Researcher: The target is a pectinesterase inhibitor domain-containing protein from Nepetoideae.

Target sequence: MKIQISLILLSIMILQSDAVSSSQKDQNLIETTCKNTPDYKLCTSIIRADRGAAAADVPGLGLIVVAVVKKKTQEMLATINKQSKSAAKKLLPPLRRCKEVYKAVLEGDIPVAETAIRGNPKFAETAMADARIEANLCERAFEGVAPSPFTSQNNYVENVAAVARAIIRNLL

Starting minibinder: MSSFFFFAFNFSNNGDGDDDEEIEQYMKELELMIKFFKRKVKRRKASGDFDVEELKEDLADLIDFAKQFLELVEKKKKQ

Predicted starting complex, target first:
Amino acid sequence: MKIQISLILLSIMILQSDAVSSSQKDQNLIETTCKNTPDYKLCTSIIRADRGAAAADVPGLGLIVVAVVKKKTQEMLATINKQSKSAAKKLLPPLRRCKEVYKAVLEGDIPVAETAIRGNPKFAETAMADARIEANLCERAFEGVAPSPFTSQNNYVENVAAVARAIIRNLL
Amino acid sequence: MSSFFFFAFNFSNNGDGDDDEEIEQYMKELELMIKFFKRKVKRRKASGDFDVEELKEDLADLIDFAKQFLELVEKKKKQ
């Protein structure tokens, strides 16, 4: 009776110690991962806002940031479609280009990053590098026509994709 | 996503029958990447945003992947 109760209590303490060690390791992982990105504050703010971050490995942290690129891309496409309905005629070509490049991010870059991050992270890194380029191409589409209506949104996508790319590079 | 990577993860731990499935996995991933780059080049060329240096980097990544695949095939030949 007393020996069995002692073994049960010892087993509980071992399980609690493992749980604490795992949680501390996950917090250290977020910090060390984000220190290797071009924007530590953006990286930590995105990752810590996600409920799955504490249990994530490095590919999982990368996927959290990729999911933000995905969400912002979907919002951009909705915004581009809405503005295209009432845009001045001179704005239709750059708006069309922005739609094309953000469709490429949503339909090409995001699926490649999600599919390849664990098995072939070099392809996921390439996809996030492309996402940065595509956002920049939307911004540049307005040169010589009008001030870009999407400068802050394009810059945000570029920065988040750069963070995702840097996280993925830890797997190479 | 999760089904594909779960399947690939379990394959790396199995025997000879799973080596054929591992080859099929590499083939599927290669096909996905070729399709992705082909669509990117077509779109960028049509829009005038084509970049030769970017294409060279993409090709280097494909070559590195193909070398990994060749190493798998050579490993199976010795077995």

Modeller: Every structure and binding change here is a computational prediction, not an experimental observation.

Researcher: For the first step, can you tell me whether F5Q improves or worsens binding?

Modeller: Neither; it is predicted to be neutral. Phe5, in the binder's first helix, rests against the target's Thr115, while glutamine makes no lasting contact. That packing seems dispensable. The parent sequence, meaning the best design so far, stays unchanged.

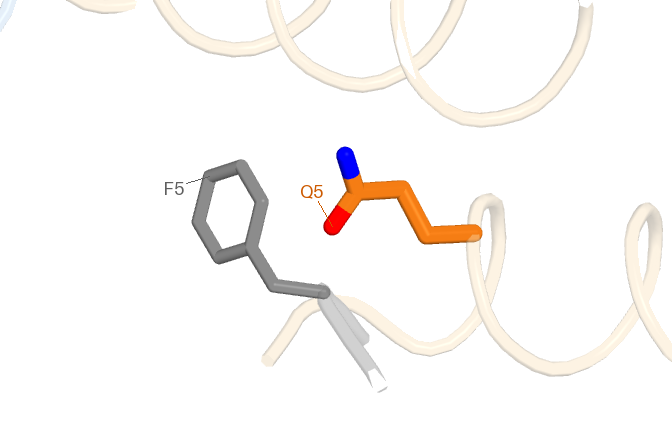
F5Q, with no target residue close enough to draw; throughout the close-ups, old side chains are gray, new ones orange and target residues blue. Throughout, dashed lines are the polar contacts of just the one model drawn; the description keeps to bonds found in a majority of the models.

Researcher: Classify F5S/E54M as affinity-enhancing, affinity-reducing or neutral.

Modeller: Strongly affinity-reducing in the prediction, so it is dropped. Before the edits, Phe5 touches the target's Thr115, and Glu54, in the binder's third helix, lies near the target's like-charged Asp130. Removing that repulsion might seem helpful, but the variant cannot be placed reliably on the target. Phe5's contact looks expendable, yet serine is not glutamine, so neither edit can be singled out.

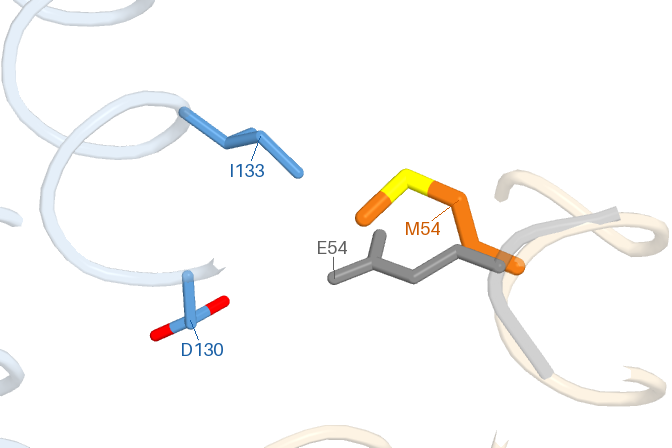
E54M laid onto the parent sequence's pose, beside the target's Asp130 and Ile133.

Researcher: Assess whether K40E/F65M damages binding.

Modeller: It does; predicted binding suffers, and the pair is discarded. Lys40, in the binder's second helix, forms a salt bridge with the target's Asp130, and Phe65, in the third, lies against the target's Asn120 and Phe123. The variant's placement is uncertain. Glutamate would face another acid and methionine would give up aromatic packing, so either could be responsible.

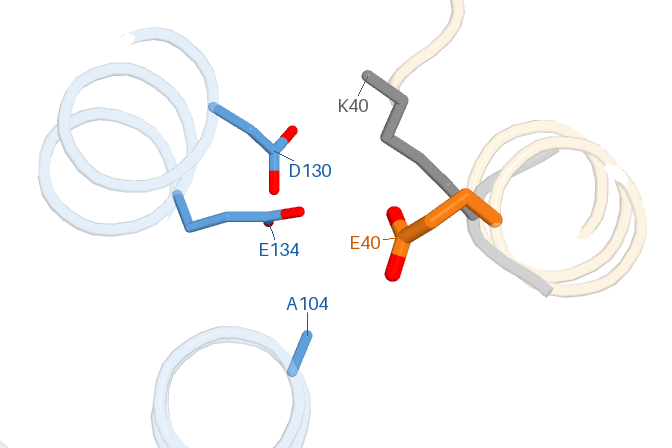
K40E laid onto the parent sequence's pose, with the target's Ala104, Asp130 and Glu134.

Researcher: Is S47D predicted to be the better binder?

Modeller: No, predicted worse, so serine stays. Ser47, in the binder's second helix, only grazes the target's Arg97. Aspartate might be expected to pair with that arginine, but no dependable binding arrangement emerges. One possibility is repulsion from the binder's own Asp49, which already pairs with Arg97.

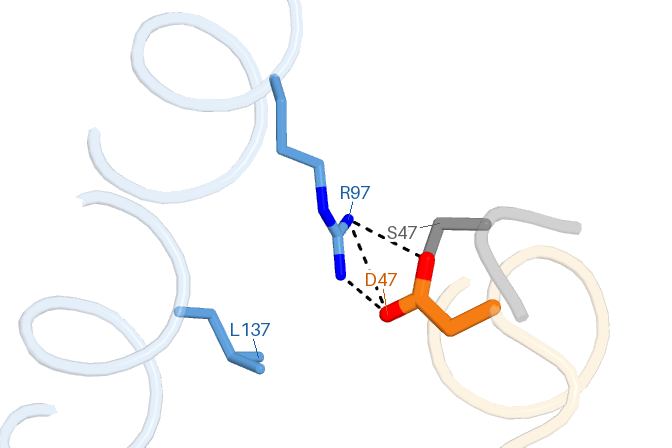
S47D with the target's Arg97 and Leu137.

Researcher: Does K40Y improve or worsen binding?

Modeller: It worsens predicted binding and is not kept. Tyrosine cannot reproduce Lys40's salt bridge to the target's Asp130, and the variant's position on the target is unresolved. Together with the earlier glutamate variant, this suggests that a positive charge matters here.

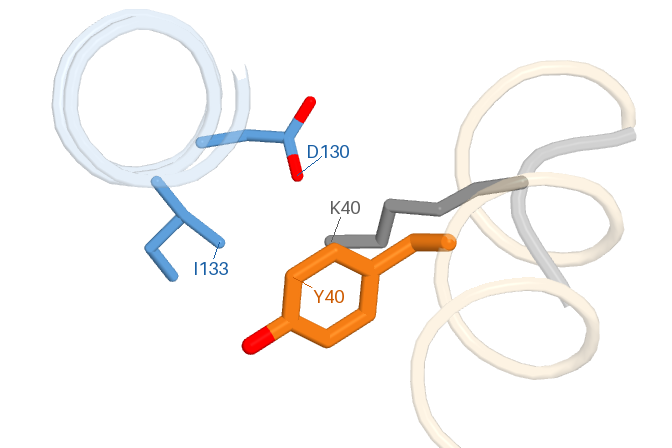
K40Y with the target's Asp130 and Ile133.

Researcher: How would you classify M1F/F37H?

Modeller: Affinity-reducing, as modelled, and both edits are dropped. The binder's terminal Met1 touches the target's Thr115, whereas phenylalanine finds no stable partner. In the second helix, Phe37 sits against the target's Thr126, which the more polar histidine only brushes. The binder's Ser47 gains a hydrogen bond to Arg97, but the lost packing at either site may outweigh it.

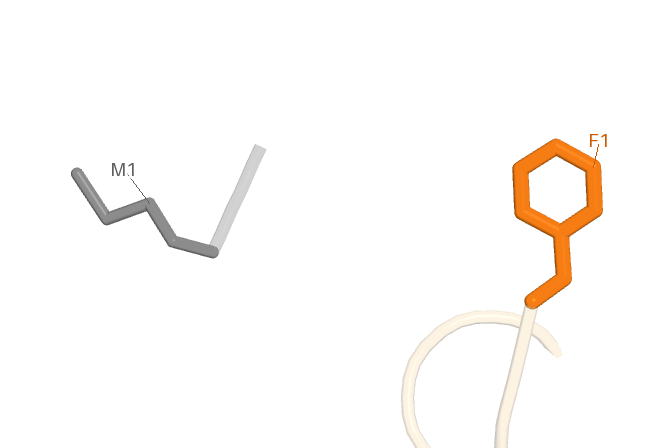
M1F, with no target residue near enough to draw.

Researcher: Assess whether F4Y/L55F damages binding.

Modeller: It doesn't; predicted binding improves, and this becomes the parent sequence. Position 4 is in the binder's first helix and position 55 in its third. Neither holds a contact with the target before or after, so contacts don't explain the gain, and neither edit can take the credit alone.

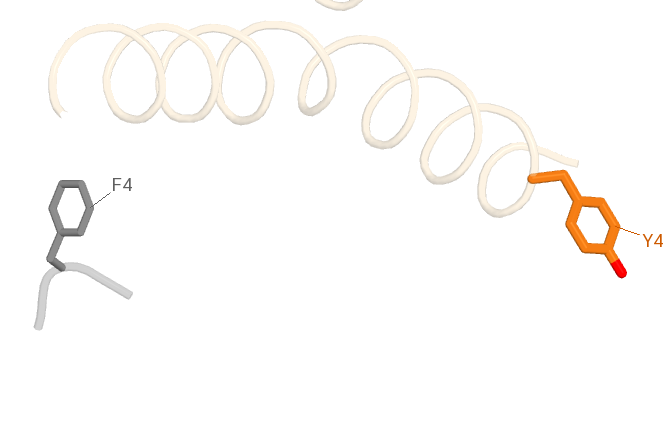
F4Y, with no target residue within drawing range.

Researcher: Is E29D predicted to bind better?

Modeller: No, predicted comparable, so Glu29 remains. From the binder's second helix, it lightly touches the target's Asn120. The shorter aspartate keeps the charge and skims Asn120 and Phe123, apparently too loosely to matter.

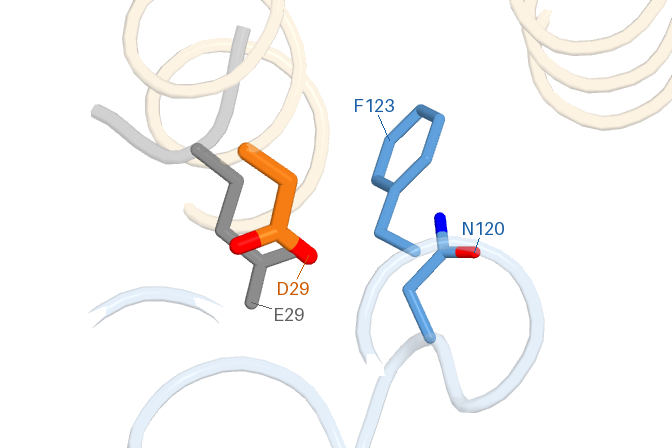
E29D with the target's Asn120 and Phe123.

Researcher: Can you tell me whether F36Y improves or worsens binding?

Modeller: It improves it in the model and joins the parent sequence. Phe36, midway along the binder's second helix, lies against the target's Gly108, Asp109, Val112 and Asp130. Tyrosine loses the Asp130 contact in this structure, but keeps the rest and adds a hydrogen bond to Asp109. That probably explains the gain: the ring still covers the surface left open by glycine, while the hydroxyl offers the neighboring acid a partner.

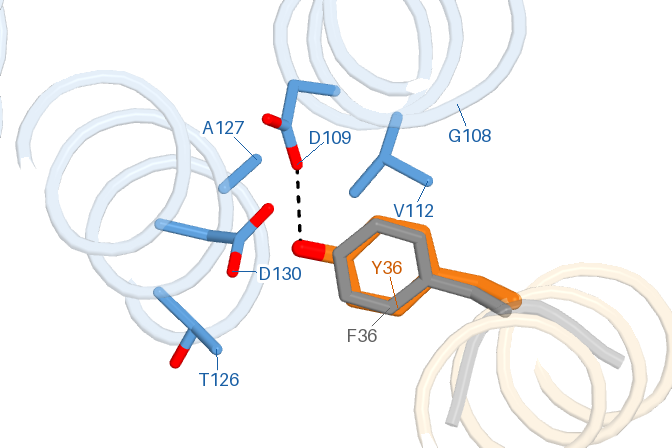
F36Y with the target's Gly108, Asp109, Val112, Thr126, Ala127 and Asp130.

Researcher: Classify S2T for me.

Modeller: Neutral, by prediction, and not carried forward. Neither serine nor threonine engages the target from this spot at the start of the binder's first helix, so the extra methyl group seems to have little to act on.

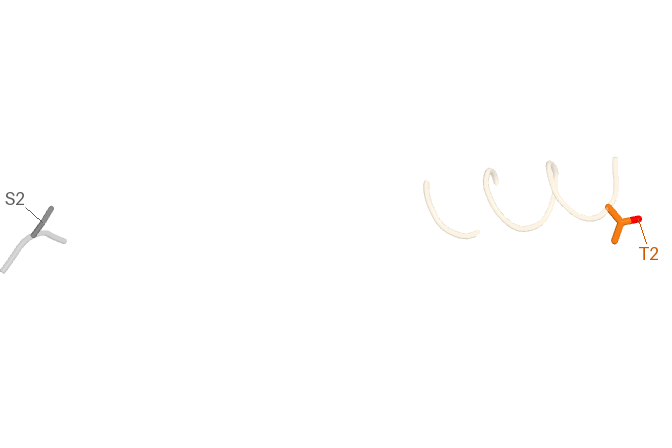
S2T, with no target residue close enough to show.

Researcher: Does E29D/M33F damage binding?

Modeller: It doesn't; computed binding improves, and both edits enter the parent sequence. Glu29 now rests on the target's Phe123, while aspartate contacts Ala116, Asn120 and Phe123 and hydrogen bonds to Asn120. One helical turn along, Met33 touches the target's Val112 and Phe123, whereas phenylalanine meets Phe123 and Thr126. The binder's Lys28 also settles against Thr115.

E29D alone looks neutral in an earlier background, which hints that the new ring matters, perhaps through aromatic packing with Phe123. But M33F is never assessed alone, and the edits may cooperate.

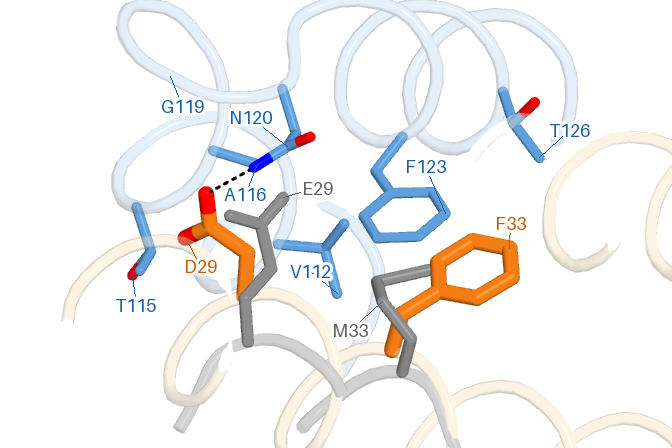
E29D/M33F with the target's Val112, Thr115, Ala116, Gly119, Asn120, Phe123 and Thr126.

Researcher: Is F33E/F65Q predicted to be the better binder?

Modeller: No, predicted far worse, so the parent sequence stands. The binder's Phe33 and Phe65 both lean on the target's Phe123, and also reach Thr126 and Asn120, respectively. With an acid and an amide in their place, no trustworthy complex emerges. Removing the nonpolar cover from Phe123 is a likely cause, though the edits' shares cannot be separated.

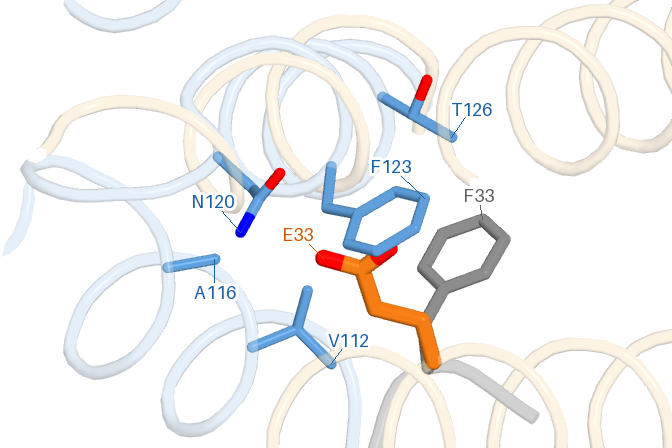
F33E laid onto the parent sequence's pose, with the target's Val112, Ala116, Asn120, Phe123 and Thr126.

Researcher: Does L30D improve or worsen binding?

Modeller: It is predicted to worsen it, so leucine stays. Both residues make only glancing contact with the target's Phe123, so the contacts don't account for the loss. Aspartate may destabilize the binder's second helix, or be poorly tolerated beside a nonpolar patch.

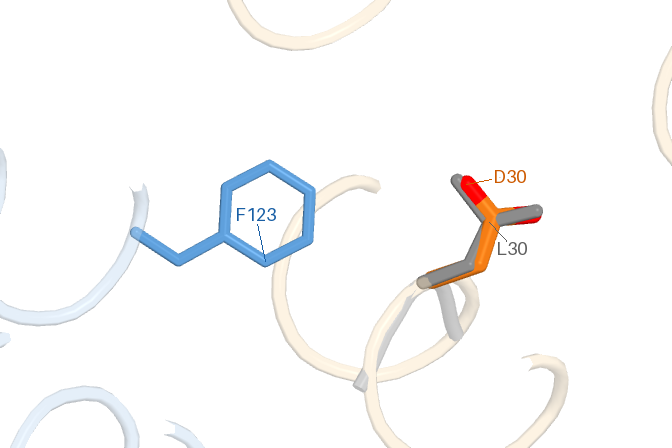
L30D with the target's Phe123.

Researcher: Classify A60Q as affinity-enhancing, affinity-reducing or neutral.

Modeller: Affinity-enhancing in the prediction, and it is carried forward. Neither alanine nor glutamine at this third-helix position keeps contact with the target. Elsewhere, the binder's Tyr26 comes to rest on the target's Asn120, and the binder's Asp61 regains a salt bridge with the target's Lys122. The benefit may be indirect, through a small shift in how the helices sit.

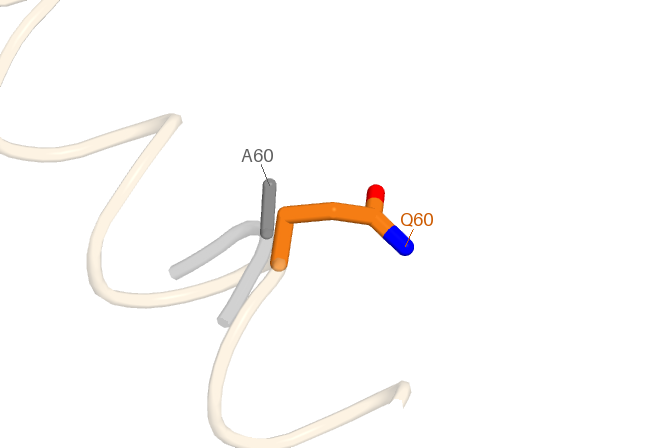
A60Q, with no target residue near enough to show.

Researcher: Assess whether K28A/F33L damages binding.

Modeller: It does; predicted binding suffers badly, and the pair is discarded. Alanine loses Lys28's contact with the target's Thr115. Leucine at 33 still reaches the target's Phe123, but no longer Thr126. The same binder helix also loses the Gln25 hydrogen bond to Thr115's backbone, Tyr26's contact with Asn120 and Asp29's with Ala116.

Further along, the binder's Phe37 picks up Phe123 and Thr126, and its Arg43 pairs with Asp130, apparently without compensating. Smaller side chains seem to loosen the early part of this helix from the target, though either edit could be the cause.

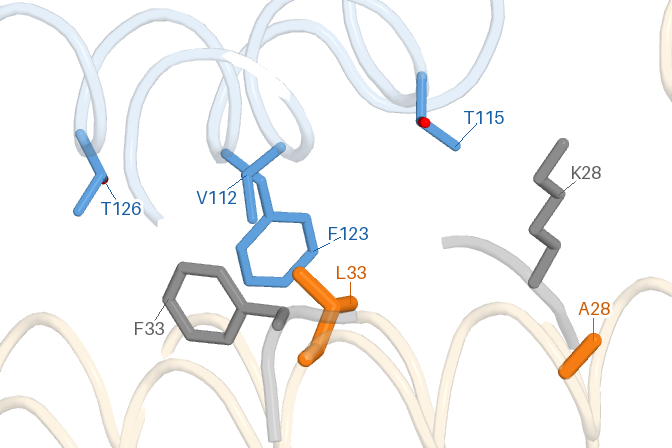
K28A/F33L with the target's Val112, Thr115, Phe123 and Thr126.

Researcher: Is Y36R/R43Y predicted to bind better?

Modeller: No, predicted worse, so neither edit is kept. Arginine at 36 still covers the target's Gly108, Asp109 and Val112, adds Ala127, and trades the hydrogen bond to Asp109 for a salt bridge with Asp130. Tyrosine at 43 keeps contact with the target's Glu100 and Ala104, adds Val101 and avoids the like charge of Arg97, but replaces a salt bridge to Glu134 with a hydrogen bond.

The binder's Leu32 gains contact with Pro111, and its Arg39 with Ala104 and Glu107. However, its Tyr26 and Asp29 lose their packing against Asn120, and Lys28 leaves Thr115. As in the previous step, gains further along the helix may not repay losses near its start.

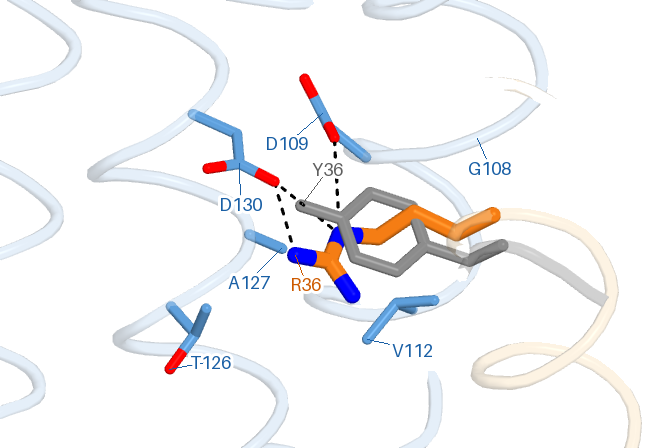
Y36R with the target's Gly108, Asp109, Val112, Thr126, Ala127 and Asp130.

Researcher: Which design is best overall?

Modeller: The one carrying F4Y/E29D/M33F/F36Y/L55F/A60Q. It is predicted to bind far better than the start, with a confidently modelled interface.

Final sequence: MSSYFFFAFNFSNNGDGDDDEEIEQYMKDLELFIKYFKRKVKRRKASGDFDVEEFKEDLQDLIDFAKQFLELVEKKKKQ

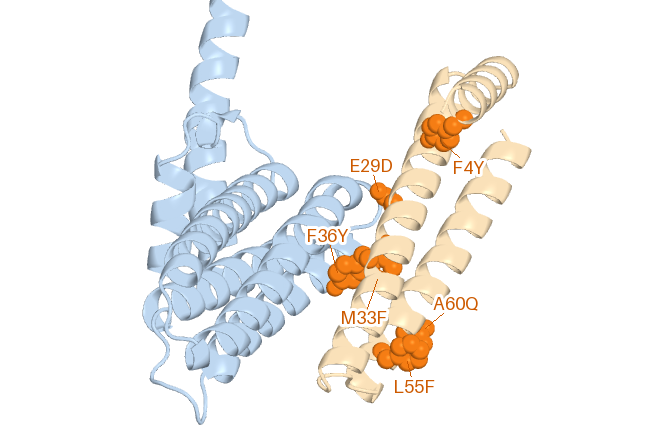
The final complex, with the target pale blue, the binder pale orange and side chains that differ from the start as orange spheres.

Researcher: What does this target want from a binder?

Modeller: The predictions favor a binder whose second helix carries most of the interface, supported by the third. Around the target's Phe123, they favor aromatic rings at binder positions 33 and 65, with Leu30 retained nearby, although the evidence for those rings comes from paired edits. At 36 they favor tyrosine, which covers Gly108 and Val112 and hydrogen bonds to Asp109.

The target's acidic Asp130 and Glu134 are met by the binder's Lys40, Arg43 and Arg44, with the clearest evidence for Lys40. The binder's Asp49 and Asp61 pair with the target's Arg97 and Lys122, though neither is varied. Binder residues Gln25, Tyr26, Lys28 and Asp29 hold the edge around Thr115 and Asn120, and the variants that strip away contacts there fare worse.

The predictions argue against removing the positive charge at 40, putting aspartate at 30 or 47, and placing smaller or polar side chains against Phe123. They also favor retaining Tyr4, Phe55 and Gln60, which arrive with predicted gains despite making no steady contact with the target.